Designing a Helical Minibinder for Ribosomal Protein uL18

The binder covered an exposed face of a beta sheet, together with a neighboring loop and helical edges, on the large ribosomal subunit protein uL18 from Fokinia. All structures and binding outcomes described here were computed, and none was measured in an experiment.

Target sequence: MINRKRRAARTRVRMKLHNKSNRMRMTVFISNCHIYSQVIDDTSGNVLLAASTLSMKADSSSKPNYSNAACAVRLGQEIAKKCKEASIEKIIFDKGAKRYHGVVKAFAESARSSGLDF

Starting binder, 70 residues: QNYFDKIDKIIKEILYRMRKIQKEKKLSKEEKRRIVKKLIVEEFKKNGFSPNEESQQFQFVLSIILDELQ

Predicted starting complex, target first:
Amino acid sequence: MINRKRRAARTRVRMKLHNKSNRMRMTVFISNCHIYSQVIDDTSGNVLLAASTLSMKADSSSKPNYSNAACAVRLGQEIAKKCKEASIEKIIFDKGAKRYHGVVKAFAESARSSGLDF
Amino acid sequence: QNYFDKIDKIIKEILYRMRKIQKEKKLSKEEKRRIVKKLIVEEFKKNGFSPNEESQQFQFVLSIILDELQ
């Protein structure tokens, strides 16, 4: 039997979902050479999770640019995995002023396909 | 200069310096955070950015670097 404390907690969560989304915010930032992502709790202002293409390695290619669709797909998978490990499933995707295409779209579609709800 | 152009260099420079320090001694989570913050302040000043630790740009760089270092 769920005790009074658990029942009250579930009711509060349900009420918040009905009134407005209290989802974490997943950002994307695309520099000239890299892609960076964060998952932010706006109520606390804390960054809960982060991932980037900084640790990705290509072969000894002379192309040191990781802000491309293939790397975006890999990063989307990585950030979604981190979210799952932290029990975060529902987020708001914040692409800022960027258009939803190219690298931004590849990242977002990959994160969504890997289990994030947005 | 373009913020997008400078930020990659700033992050990579700080990571390089932190990895050298970590080779020489073991750092606690708190020590890593403290040193990284100092390095961000230095690099931001060098590159014409505000070193305000409460700014979104500062917190962005801090979180990325700490994630890379564990």

The binder met this surface with its first and third helices. Helix 1 ran past the target's Phe29, Ser31, Asn32, His34, Tyr36 and Leu54, while helix 3 crossed the sheet from Gln38 and Val47 to Ala50 and Ser52. Each variant carried mutations in the binder and was compared with the baseline, the best design up to that point.

The first variant combined Ile11 to Glu with Lys12 to Arg, and predicted affinity decreased sharply. Ile11 had rested against the target's Tyr36 and Leu54, and Lys12 had hydrogen-bonded to its His34. The variant could not be placed reliably on the target. Burying a carboxylate in a nonpolar site was a plausible cause, although the two mutations were not separated.

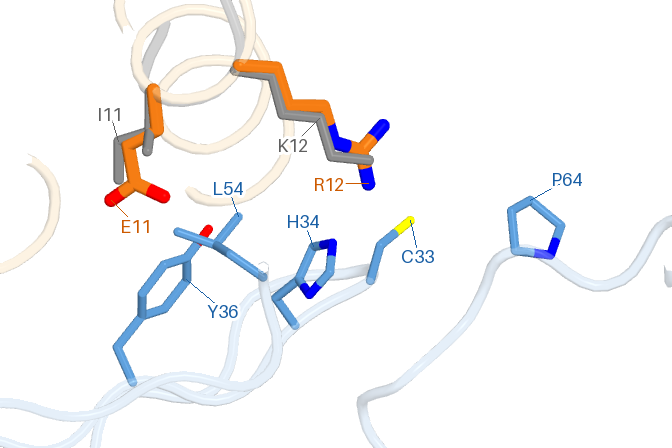
Ile11 to Glu and Lys12 to Arg, overlaid on the earlier pose near target His34, Tyr36 and Leu54, with old side chains gray, new ones orange and target residues blue. Only one of the repeated predictions is pictured each time, with dashes for its possible hydrogen bonds; some don't hold up in repeat predictions, and the text doesn't count them.

Asp8 to Glu, Lys32 to Ile, Ser63 to Gln and Glu68 to Asp together were predicted to weaken binding, and no dependable pose emerged. Asp8 had hydrogen-bonded to the target's Ser31, Tyr36 and Cys33 backbone, Ser63 to its Gln38, and Glu68 to its Ser52; the binder's Lys32 had no lasting contact. Hydrogen bonds demand precise distances, so changing the length of these polar side chains may have put them out of register.

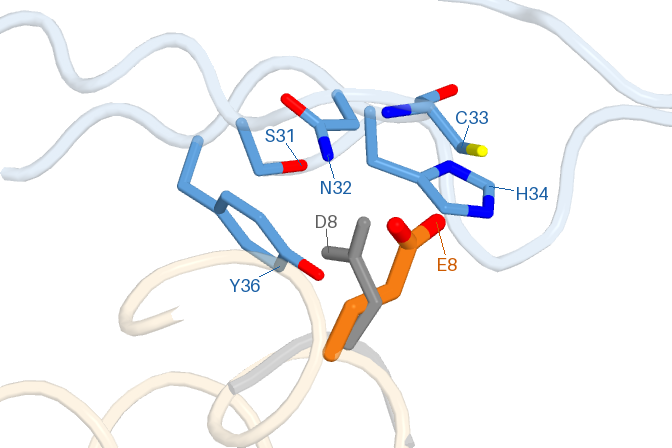
Asp8 to Glu, overlaid on the earlier pose beside target Ser31, Cys33 and Tyr36.

Phe60 to Tyr, on its own, came out far behind in the prediction. The phenyl ring had nestled among the target's Phe29, Tyr36 and Gln38, and adding a hydroxyl left the binding geometry uncertain. The site presumably lacked either room or a hydrogen-bonding partner for that group.

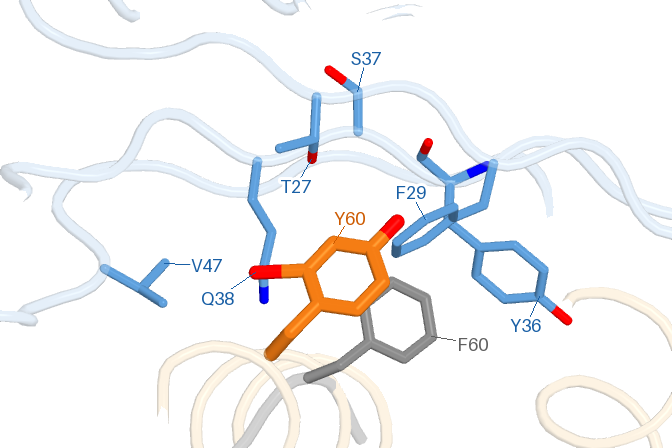
Phe60 to Tyr among target Phe29, Tyr36 and Gln38.

Another single mutation, Ile7 to Gln, was computed to be unfavorable. Ile7 had leaned on the target's Phe29, whereas the glutamine variant found no convincing position. A polar amide was probably a poor substitute for hydrocarbon next to that ring.

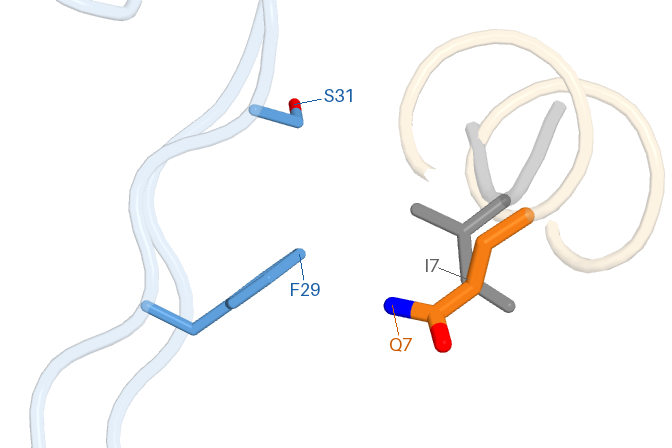
Ile7 to Gln, overlaid on the earlier pose near target Phe29 and Ser31.

With Glu68 to Leu, predicted affinity increased. Glutamate had hydrogen-bonded to the target's Ser52 and touched its Leu54; leucine gave up the bond and lay against both Leu54 and Ser55. Elsewhere, the binder's Ile64 reached target Ser52, and its Lys12 lost the bond to target His34. Nonpolar cover over Leu54 was apparently worth more than the lost bonds, and this variant became the baseline.

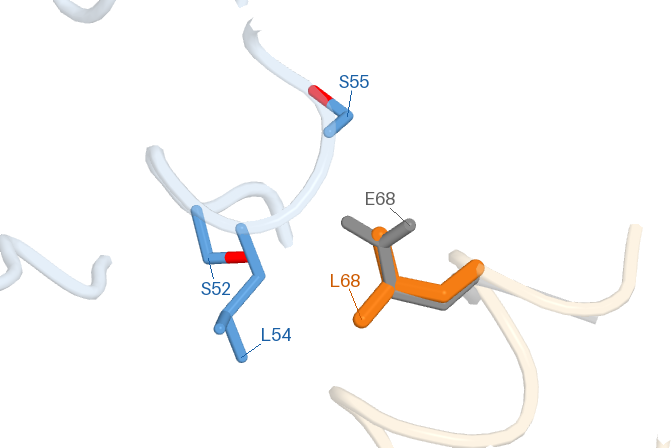
Glu68 to Leu beside target Ser52, Leu54 and Ser55.

Asp8 to Asn, Phe60 to Val, Ile64 to Phe and Asp67 to Glu were jointly predicted to weaken binding greatly. Asp8, Phe60 and Ile64 had all contacted the target's Tyr36, and Asp67 had formed a salt bridge with its Lys82. No reliable complex was obtained. Altering charge and shape on several sides of Tyr36 may have spoiled the fit, but no one mutation could be blamed.

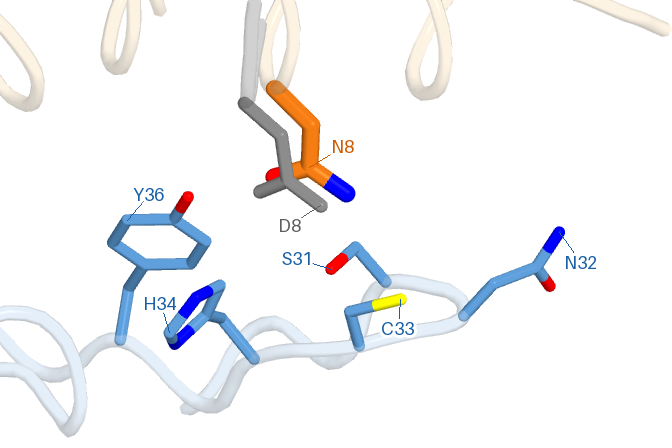
Asp8 to Asn, overlaid on the earlier pose near target Ser31, His34 and Tyr36.

The variant with Phe4 to Leu, Asp5 to Ala, Phe60 to Leu and Asp67 to Leu came out behind in the prediction. Leu4 retained the target's Phe29 but lost Ser31, Ala5 could not hydrogen-bond to its Asn32, and Leu60 no longer reached its Tyr36. Leu67 still touched target Ala50 but forfeited the salt bridge. These nonpolar replacements shed contacts without adding any, which likely explained the decline.

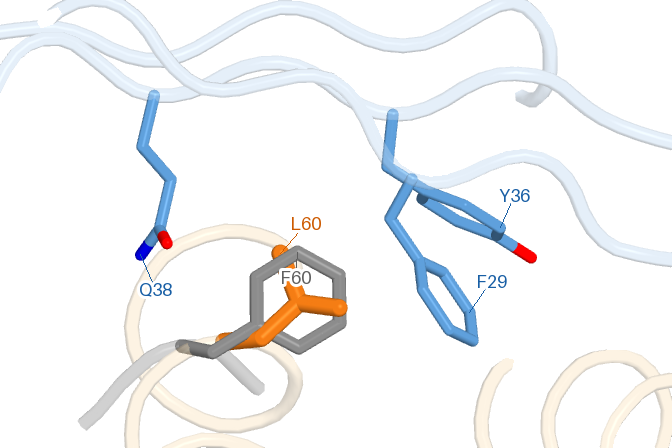
Phe60 to Leu with target Phe29, Tyr36 and Gln38.

Pairing Phe4 to Met with Arg17 to Glu was computed to be favorable. Methionine kept the contacts with the target's Phe29 and Ser31 and extended to Ile30 and Tyr36, perhaps because its flexible chain followed the surface better than a rigid ring. Position 17 made no persistent contact before or after, though an effect of its charge reversal could not be excluded. Both mutations entered the baseline.

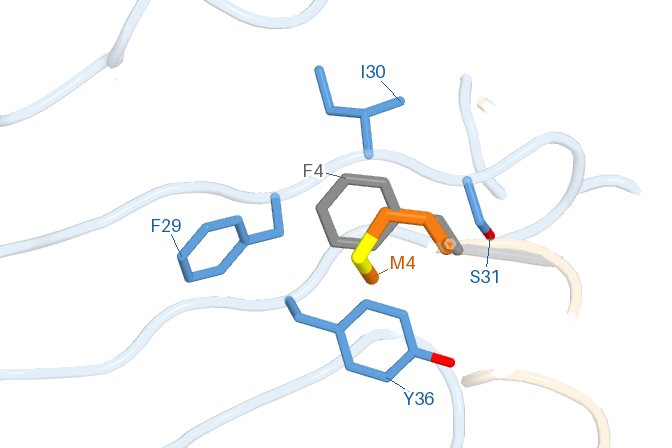
Phe4 to Met among target Phe29, Ile30, Ser31 and Tyr36.

Predicted affinity decreased steeply with Asp8 to Tyr, Gln59 to Leu, Ser63 to Val and Ile64 to Phe. The new side chains could not be located with any certainty. Asp8 had bonded to the target's Ser31 and Tyr36, Gln59 had grazed its Val47, Ser63 had bonded to its Gln38, and Ile64 had adjoined its Tyr36 and Ser52. Bulky rings at positions 8 and 64 could have crowded that tyrosine.

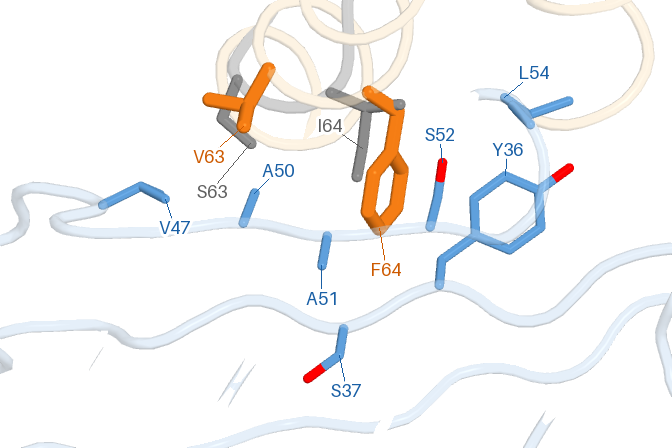
Ile64 to Phe and Ser63 to Val near target Tyr36, Val47, Ala50 and Ser52.

The reversal Leu68 to Glu was predicted to weaken binding substantially. Glutamate regained its hydrogen bond to the target's Ser52 and still met Leu54, but contact with Ser55 disappeared, as did that between the binder's Met4 and target Ile30. Position 68 had now been changed alone in both directions, and leucine led each time, suggesting that the bond did not repay the cost of stripping water from a carboxylate.

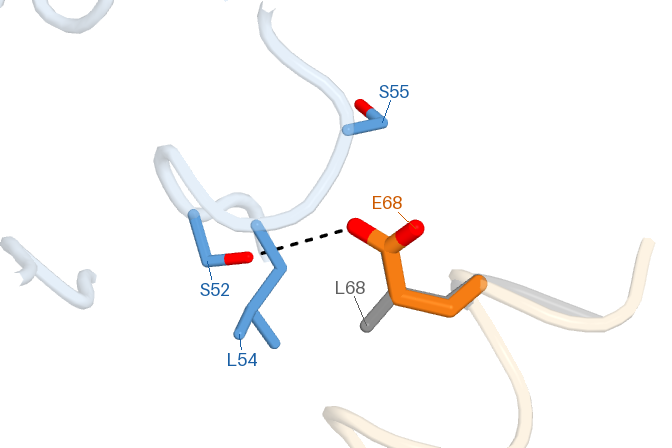
Leu68 to Glu beside target Ser52, Leu54 and Ser55.

Asp5 to His, Asp8 to Met, Lys12 to Thr and Asp67 to Val proved highly unfavorable in the computation, leaving no trustworthy pose. The original residues had engaged the target at Asn32, at Ser31 and Tyr36, at Leu54, and at Ala50 and Lys82, respectively. Removing the aspartates together probably deprived the binder of polar links that oriented it.

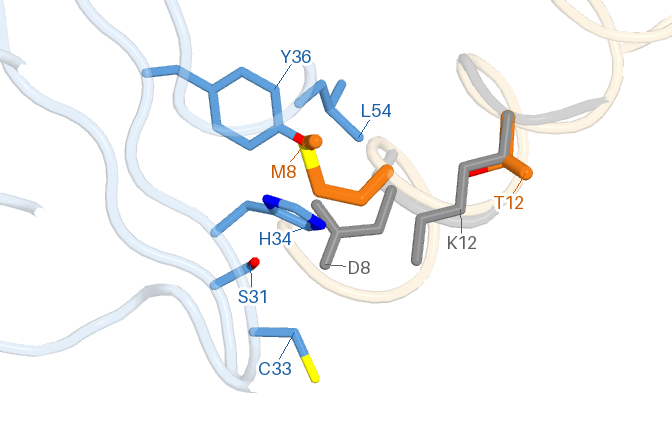
Asp8 to Met and Lys12 to Thr, overlaid on the earlier pose near target Ser31, Tyr36 and Leu54.

Asp5 to Asn, Glu42 to Lys, Phe60 to Met and Ser63 to Leu came out ahead in the prediction. Asn5 preserved the bond to the backbone of target Asn32, Met60 kept all the partners of Phe60, and the binder's position 42 stayed off the interface. Leu63 traded a hydrogen bond to the target's Gln38 for a broad nonpolar contact with Val47, Leu49 and Ala50.

The binder's Ile7, Asp8 and Gln56 also gained contacts with target Tyr36, His34 and Ile40, respectively, while its Met4 left target Ile30 and its Asp67 left target Ala50. Leu63 offered an attractive explanation for the gain but was never tested alone. All four mutations were carried forward.

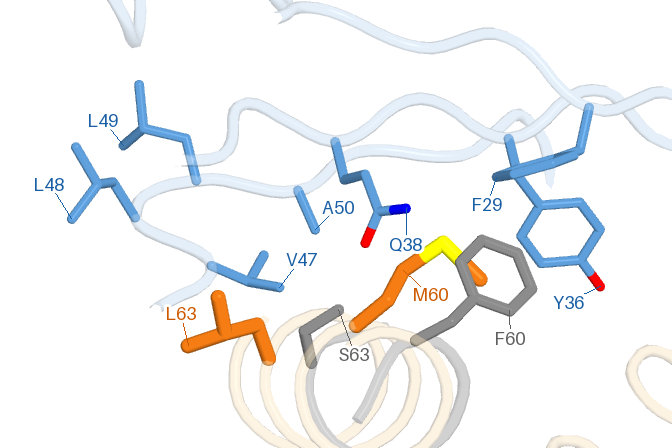
Phe60 to Met and Ser63 to Leu against target Phe29, Tyr36, Gln38, Val47, Leu49 and Ala50.

When Ile11 to Ala accompanied Leu68 to Glu, predicted affinity decreased. Both original residues had covered the target's Leu54. Alanine lost Tyr36 and only brushed Leu54, while glutamate touched just Ser55. Uncovering the leucine from both sides was a likely cause, though the share due to alanine was unknown.

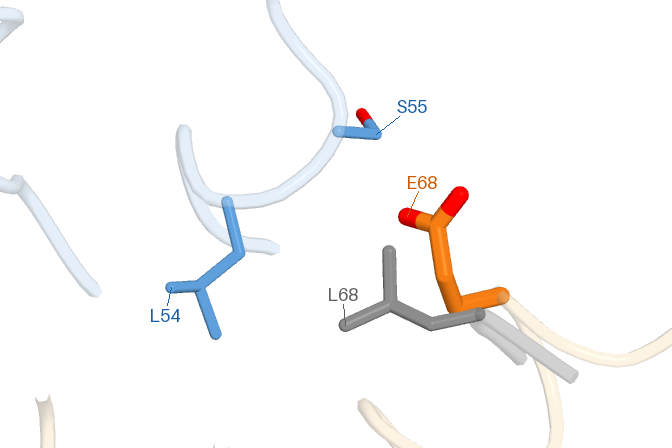
Leu68 to Glu near target Leu54 and Ser55.

Gln1 to Asn left predicted affinity essentially unchanged. Either amide, at the binder's tip, made only glancing contact with the target's Ile30, so little seemed to depend on its length. The baseline kept Gln1.

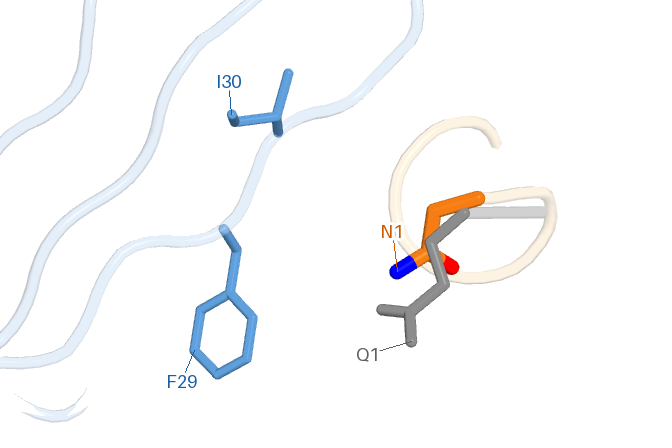
Gln1 to Asn near target Phe29 and Ile30.

A variant bearing Lys12 to Arg, Leu63 to Val, Ile64 to Lys and Asp67 to Asn fell far behind in the prediction and had no well-defined pose. Leu63 and Ile64 had spanned the target's sheet from Val47 to Ser52, with Lys12 at its Leu54 and Asp67 paired with its Lys82. Shortening one nonpolar side chain, charging its neighbor and neutralizing the salt bridge could each have contributed.

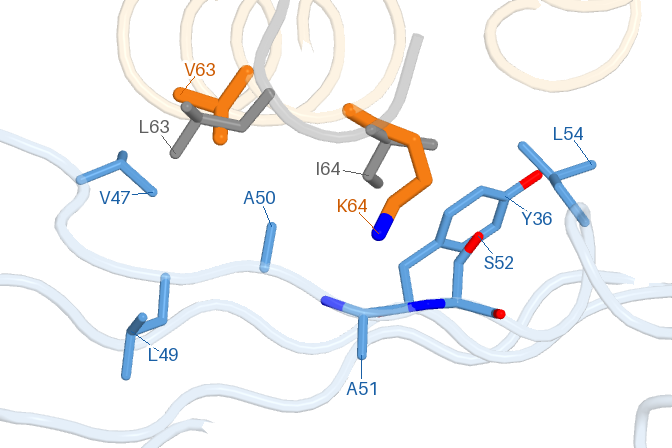
Ile64 to Lys and Leu63 to Val over target Tyr36, Val47, Leu49, Ala50 and Ser52.

Asn5 to His, Ile11 to Met, Gln56 to Arg and Ile64 to Asn were computed to be strongly unfavorable. His5 lost the bond to the target's Asn32, Met11 lost Leu54, and Arg56 lost Ile40. Asn64 merely skimmed target Ala50 and Lys82, abandoning Tyr36. The binder shifted, and its Asp8 exchanged the bond to target Tyr36 for backbone bonds at Asn32 and Cys33. Those new bonds evidently did not offset the lost packing.

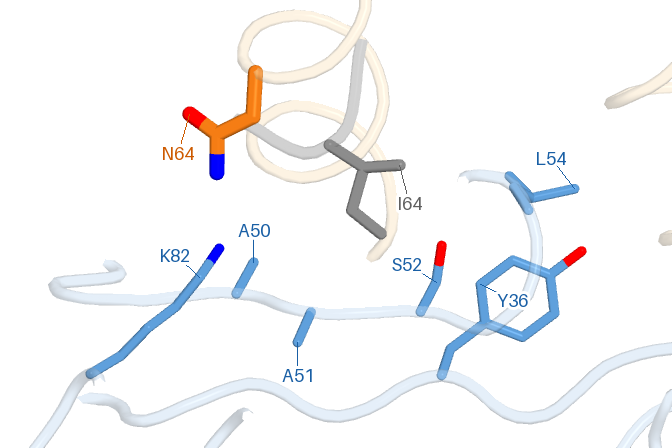
Ile64 to Asn near target Tyr36, Ala50, Ser52 and Lys82.

Ile7 to Lys, Lys12 to Arg, Gln59 to His and Leu68 to Ile were predicted to weaken binding markedly. Lys7 and Arg12 no longer held the target's Tyr36 and Leu54. His59 stayed against target Val47 but lacked the backbone bonds to Gly45 and Val47 that Gln59 made in this baseline. Ile68 kept leucine's partners, yet the binder's Asp8 lost target His34 and its Ile64 lost target Tyr36. The damage appeared to be spread over both helices.

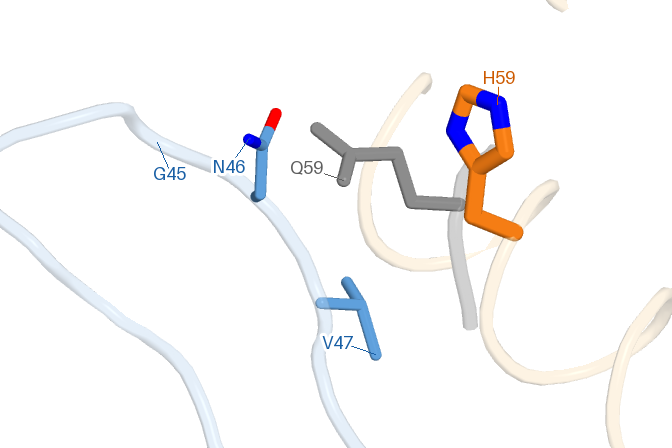
Gln59 to His beside target Gly45, Asn46 and Val47.

The best design overall was therefore the variant that introduced Leu63. It differed from the start by Met4, Asn5, Glu17, Lys42, Met60, Leu63 and Leu68, and came out far ahead of it in the prediction, with a well-defined modelled interface.

Final binder: QNYMNKIDKIIKEILYEMRKIQKEKKLSKEEKRRIVKKLIVKEFKKNGFSPNEESQQFQMVLLIILDLLQ

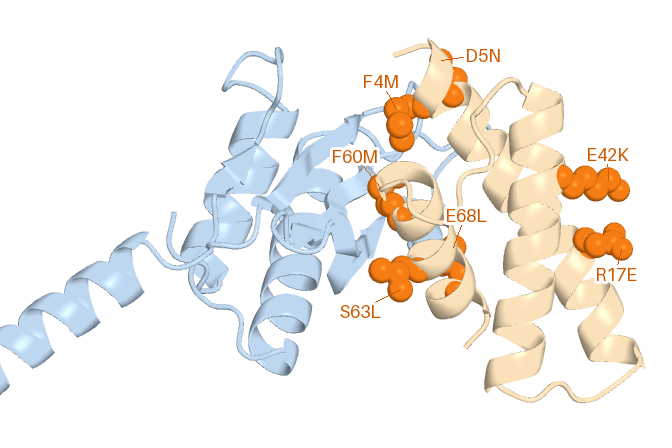
The final complex, with the target pale blue, the binder pale orange and side chains that differ from the start as orange spheres.

The predictions favored a close nonpolar fit around the target's Phe29 and Tyr36, supplied by the binder's Met4, Ile7, Ile11, Met60 and Ile64. They also favored Leu63 over the target's Val47, Leu49 and Ala50, and Leu68 over its Leu54 and Ser55. Leucine at position 68 had the most direct support, since the other gains came from grouped mutations.

Polar contacts bordered this core in the favored design: binder Asp8 bonded to target Ser31 and Tyr36, Asn5 and Gln59 bonded to the target's backbone, and Asp67 paired with target Lys82 despite the like charge of nearby Glu78. Every variant that replaced Asp8 or Ile64 came out behind, though always with other mutations present. The clearest predicted liabilities were glutamine at binder position 7, tyrosine at 60 and glutamate at 68, each of which put a polar group where hydrocarbon had met a nonpolar part of the target.